Student: What surface does this minibinder cover on its target, the small ribosomal subunit protein mS41 from Mucorales?

Target: MLAPVRSSLIRGVRYSHSAAVSNTIPTPRGQIQDVPSFLKAIGRECDELAGKFESWDQLFTTSSRVMKTDMGINTKQRKYILSWLQRYRNGIEPYAIATPGPKKK

Starting binder: SAMEQMLEQMSMELILELGEAKSKKEADRILARINEIVRASPAQAEEVLEDTHDVLKEAKAKNPKVAEHGLRIVRRMMAAQ

Predicted starting complex, target first:
């Protein structure tokens, strides 16, 4: 029979995971169970972008470039979302960071 | 890497803070830190500088003198790349 040589896939899977730290997909936690709930929780009208992401996994694996060029997400929202994805990977629960307002007198 | 992720997070926070800077001196301090990140992570440099430029363009409506000062600095940083 075949003498299958697994030459293409030693646990050399590491090729495929060359940027694993930045592409980790966290398990949804607490009240955040899907893309719409995540994007609503972080605020800044990011909930309007929920339809651009087909899945939780896609949200956490979409690159900054794809968000910019293919999804048309503007710079402020894009940086804000990417920053929150990393905070969530690090165990921080989503919340809306206040936008600075004008000084009050 | 963990270092690259930390630098990316720091740059986002600095860019947002820069958009609210109220003095040339404040903008200078923030831009100096952004430049440190650009030097520490060449792979991120182009995107960080583009986003820094874009946030200052938006700040012109609110703080035009500070924003124009910052834009001159960012353009020099971009030219040095």
């Amino acid at each position: 029979m075949l003498a299958p040589v697994r030459s293409s896939l030693i646990r050399g899977v590491r090729y495929s995971h060359s940027a694993a730290v930045s592409n980790t997909i966290p398990t949804p936690r607490g009240q955040i169970q899907d893309v719409p709930s995540f994007l609503k929780a972080i605020g800044r009208e990011c909930d309007e972008l929920a339809g651009k992401f087909e899945s939780w996994d896609q949200l956490f694996t979409t690159s900054s470039r794809v968000m910019k060029t293919d999804m048309g997400i503007n710079t402020k929202q894009r940086k804000y979302i990417l920053s929150w994805l990393q905070r969530y990977r690090n165990g921080i629960e989503p919340y809306a960071i206040a936008t600075p307002g004008p000084k009050k007198k | 890497s963990a270092m690259e992720q930390m630098l990316e997070q720091m740059s986002m926070e600095l860019i947002l803070e820069l958009g609210e800077a109220k003095s040339k001196k404040e903008a200078d301090r923030i831009l100096a830190r952004i430049n440190e990140i650009v030097r520490a992570s060449p792979a991120q440099a182009e995107e960080v500088l583009e986003d820094t430029h874009d946030v200052l363009k938006e700040a012109k409506a609110k703080n035009p003198k500070v924003a124009e000062h910052g834009l001159r600095i960012v353009r020099r940083m971009m030219a040095a790349q």

Tutor: A largely helical face rich in lysine and arginine. Binder helix 1 lies against the target's Lys79, Tyr80 and Ser83, while helix 3 meets Lys68, Arg78 and Lys79. All structures and binding outcomes here are predicted, not measured.

Student: What does the substitution E20K do?

Tutor: It is expected to hurt badly. Binder Glu20, in helix 1, has no steady partner, and the variant cannot be placed reliably, so contacts don't explain it. Added positive charge may suit this basic surface poorly.

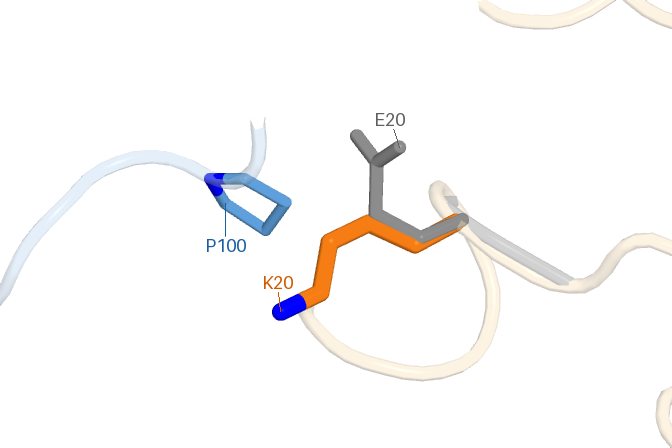
E20K overlaid on the earlier pose near target Pro100, with the old side chain gray, the new orange and target residues blue. In every panel, a dashed line is a polar contact in that particular model; some don't hold up in repeat predictions, and the text doesn't count them.

Student: And E58Y, in helix 3?

Tutor: That is expected to hurt. Binder Glu58 only grazes target Lys76, and with tyrosine the binding arrangement is uncertain. Lost charge attraction could be responsible.

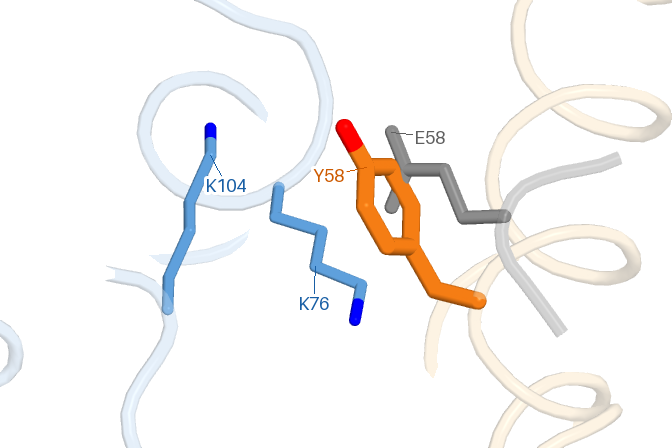
E58Y with target Lys76 and Lys104.

Student: What about Q9Y, in helix 1?

Tutor: It is expected to hurt too. Binder Gln9 hydrogen-bonds to target Ser83. The variant has no dependable placement, but a bulky ring may be unable to reproduce that bond.

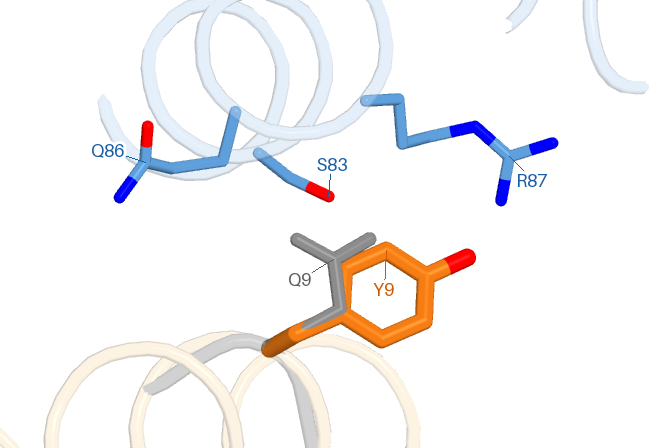
Q9Y overlaid near target Ser83, Gln86 and Arg87.

Student: How does L16E/D51Q fare?

Tutor: The pair is expected to hurt greatly. Binder Leu16, in helix 1, brushes target Arg44, while Asp51, in helix 3, forms salt bridges with target Arg78 and Lys79. Neutral glutamine cannot keep those bridges, though the pose is unresolved and neither substitution can be blamed alone.

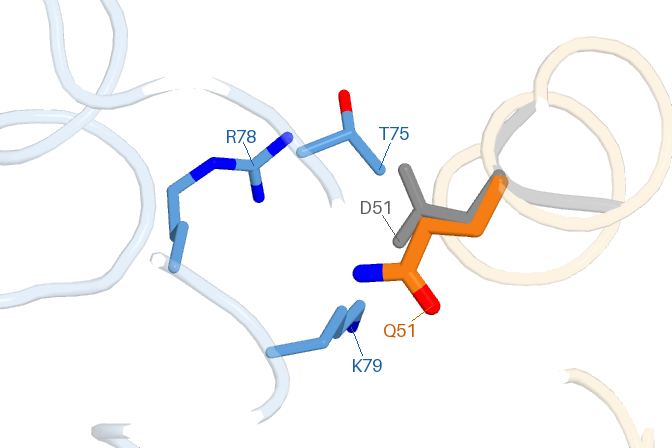
D51Q overlaid near target Thr75, Arg78 and Lys79.

Student: And Q5Y?

Tutor: Tyrosine there is expected to hurt. Binder Gln5, early in helix 1, lightly touches target Ser22 and Gln86. With no trustworthy pose for the variant, those faint contacts leave the cause unclear.

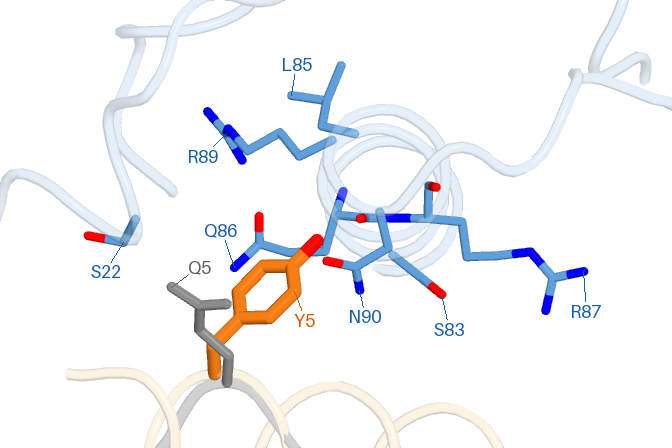
Q5Y overlaid near target Ser22 and Gln86.

Student: What does Q9D do?

Tutor: It is expected to hurt, and leaves the docking uncertain. Aspartate may be too short for glutamine's hydrogen bond to target Ser83. Negative charge apparently doesn't suit every position.

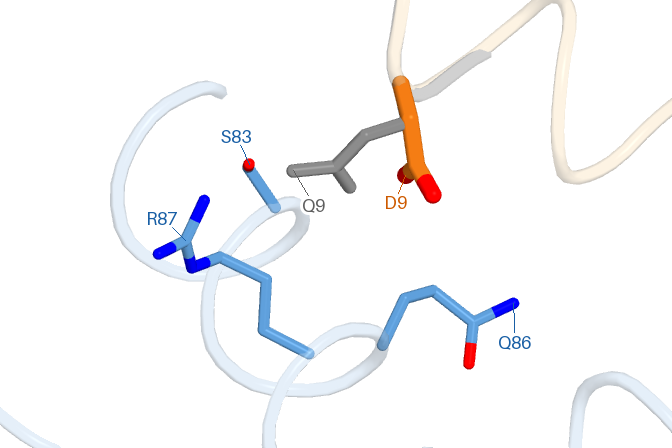
Q9D overlaid near target Ser83, Gln86 and Arg87.

Student: And E58I?

Tutor: This is expected to hurt, so the start remains the working design. No clear pose emerges. Like tyrosine, isoleucine removes an acid near target Lys76, suggesting that glutamate itself matters.

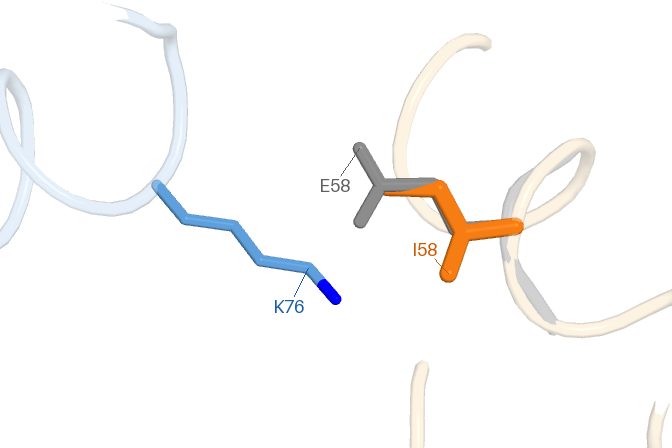
E58I overlaid near target Lys76.

Student: What about K22R, in the loop after helix 1?

Tutor: It is expected to help, and joins the working design. Binder Lys22 has no stable contact, whereas Arg22 rests against target Lys103, perhaps because its broad guanidinium group offers more packing surface. The binder also shifts, and its Lys62 ends up near the like-charged target Lys76.

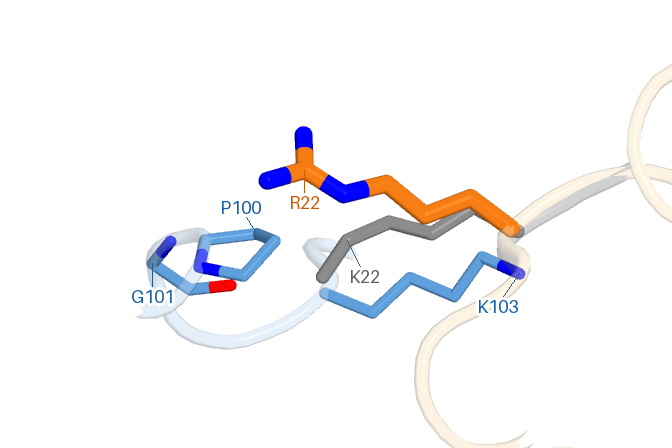
K22R with target Pro100, Gly101 and Lys103, the old binder overlaid on the new pose.

Student: How does G19Q compare with that?

Tutor: It is expected to hurt severely. Binder Gly19, in helix 1, just reaches target Lys76, and the variant finds no convincing fit. There may be little room for a side chain.

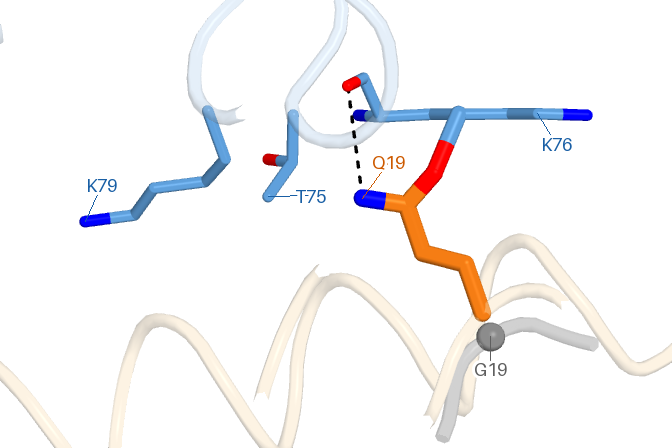
G19Q with target Thr75, Lys76 and Lys79.

Student: And D54Y/E58Y, both in helix 3?

Tutor: Together they are expected to hurt badly. In the working design, Asp54 pairs with target Lys68, while Glu58 lies against target Asn74 and Thr75, hydrogen-bonding to that threonine's side chain and backbone. The tyrosines give no reliable pose, plausibly because they disrupt this polar network.

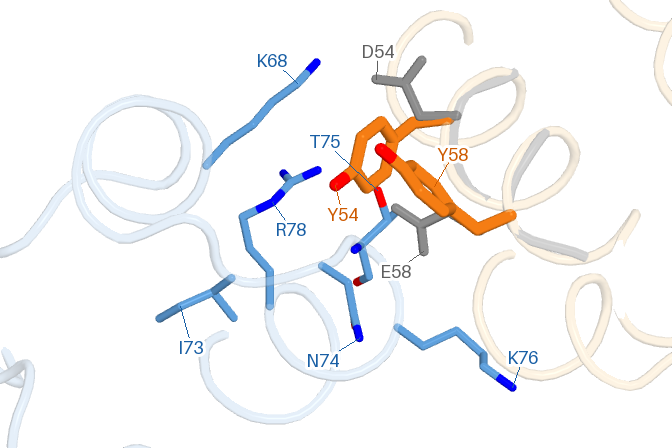
D54Y/E58Y overlaid near target Lys68, Asn74 and Thr75.

Student: What does L16E do alone?

Tutor: It is expected to hurt. Binder Leu16 now nestles against target Lys76, Lys79 and Tyr80. Glutamate gains a salt bridge to target Arg44 but loses the Lys79 contact. Elsewhere, binder Gln5 gains a hydrogen bond to the backbone of target Ala19, and binder Glu20 meets target Lys76. Nonpolar packing at position 16 seems worth more than these additions.

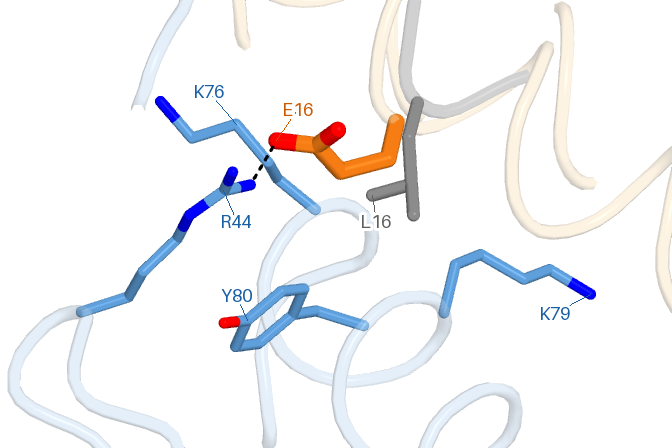
L16E with target Arg44, Lys76, Lys79 and Tyr80.

Student: And Q9M/D51R?

Tutor: That variant is expected to hurt greatly, and its placement is uncertain. Methionine lacks the amide that bonds to target Ser83, and arginine puts positive charge where aspartate pairs with target Arg78 and Lys79. Either could contribute.

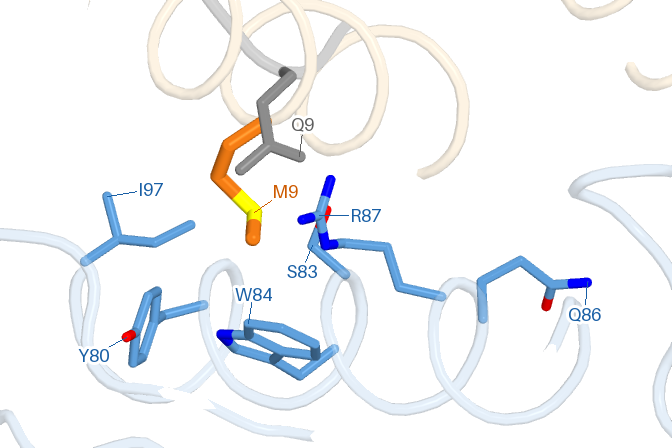
Q9M with target Tyr80, Ser83 and Arg87.

Student: What about D54N/V66F?

Tutor: It is expected to hurt sharply, with no settled pose. Asparagine lacks the charge for binder Asp54's salt bridge to target Lys68. Binder Val66, in helix 4, has no consistent target contact, but phenylalanine might disturb the fold. The effects cannot be separated.

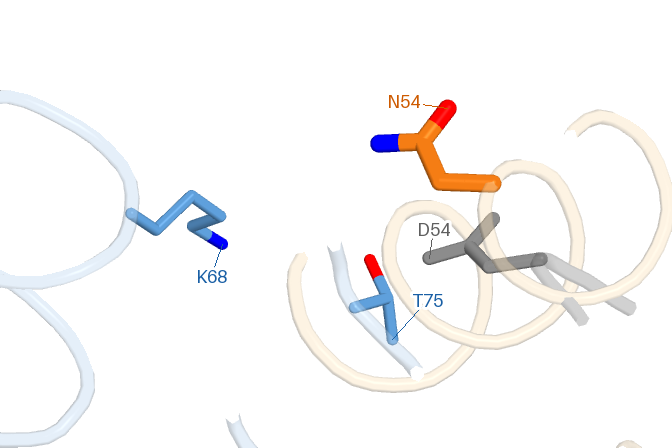
D54N with target Lys68 and Thr75.

Student: And E58W/N63D?

Tutor: These are expected to hurt a great deal. Tryptophan probably cannot replace binder Glu58's hydrogen bonds to target Thr75. Binder Asn63, in a loop, has no regular target partner, and without a credible pose its share is unknown.

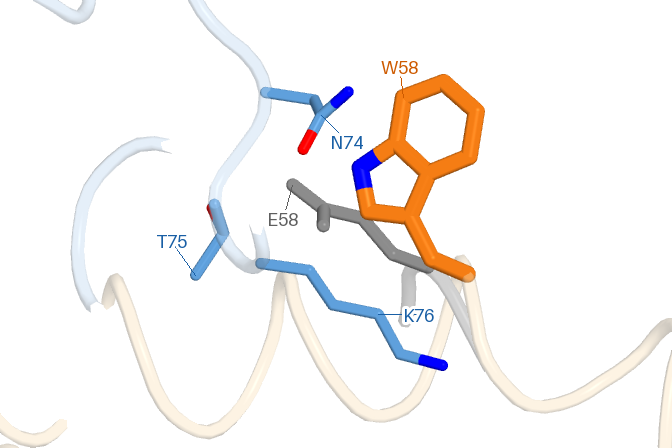
E58W with target Asn74, Thr75 and Lys76.

Student: How does L16V/K25G fare?

Tutor: It is expected to help greatly, and both substitutions enter the working design. Binder Val16 keeps leucine's packing against target Lys79 and Tyr80 but leaves Lys76. Binder Glu20 now lies against that lysine and forms a salt bridge with target Arg44, while binder Asp54 gains contact with target Thr75. Position 25, in binder helix 2, makes no lasting target contact either way. The smaller valine may let helix 1 settle differently, or glycine may adjust the backbone, but neither earns the credit alone.

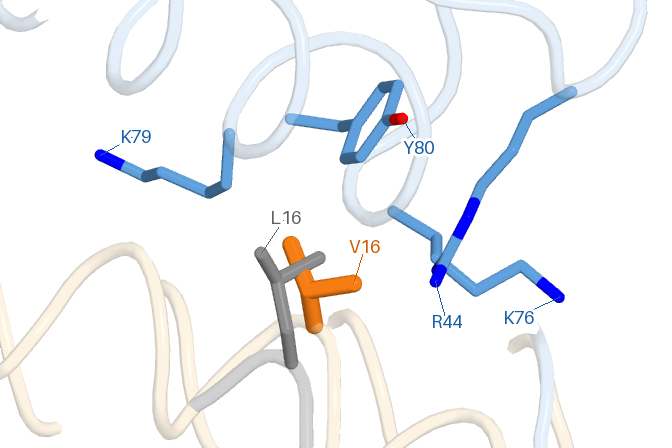
L16V with target Arg44, Lys76, Lys79 and Tyr80.

Student: And Q5L?

Tutor: It is expected to make little difference, so the working design keeps glutamine. Binder Gln5 skims target Val21, Ser22 and Gln86, while leucine sits against Ser22. A small polar partner probably offers leucine little.

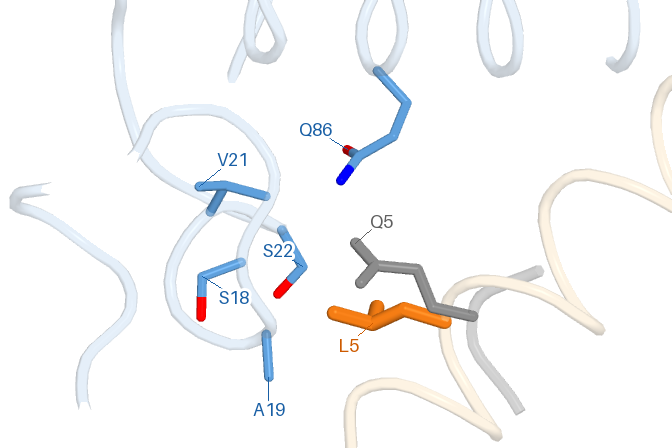
Q5L with target Val21, Ser22 and Gln86.

Student: Which design ranks best overall?

Tutor: The one carrying L16V/K22R/K25G, predicted to bind far better than the start, with a confidently modelled interface.

Final binder: SAMEQMLEQMSMELIVELGEARSKGEADRILARINEIVRASPAQAEEVLEDTHDVLKEAKAKNPKVAEHGLRIVRRMMAAQ

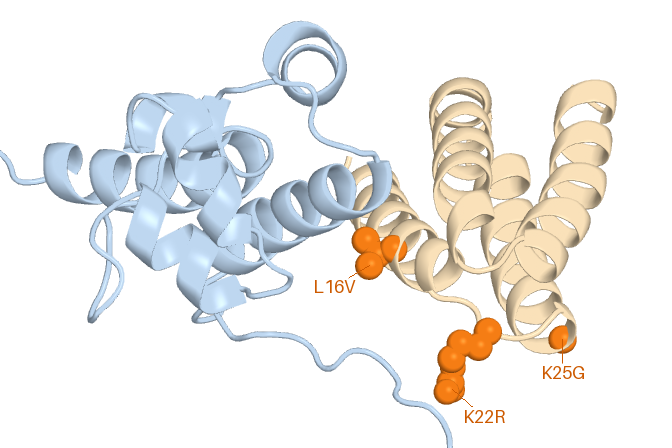
The final complex, with the target pale blue, the binder pale orange and the changes L16V/K22R/K25G as orange spheres.

Student: So what does this target want from a binder?

Tutor: The predictions favor acids along binder helix 3: Glu50 and Asp54 for target Lys68, Asp51 for target Arg78 and Lys79, and Glu58 for hydrogen bonds to target Thr75. On helix 1, Glu13 pairs with target Arg87, and Glu20 with target Arg44 and Lys76.

They also favor nonpolar packing, with binder Met12, Ile15 and a compact Val16 around target Lys79, and binder Val55 against target Thr75 and Lys76. Binder Gln9 supplies a hydrogen bond to the backbone of target Ser83, and binder Arg22 reaches the target loop at Pro100 and Gly101.

On the binder, they disfavor reversing Glu20's charge, replacing Glu58 with hydrophobic bulk, swapping Gln9 for tyrosine or aspartate, putting an acid at position 16, and enlarging Gly19 to glutamine. Removing the charge of Asp51 or Asp54 also looks costly, though that evidence comes only from paired substitutions.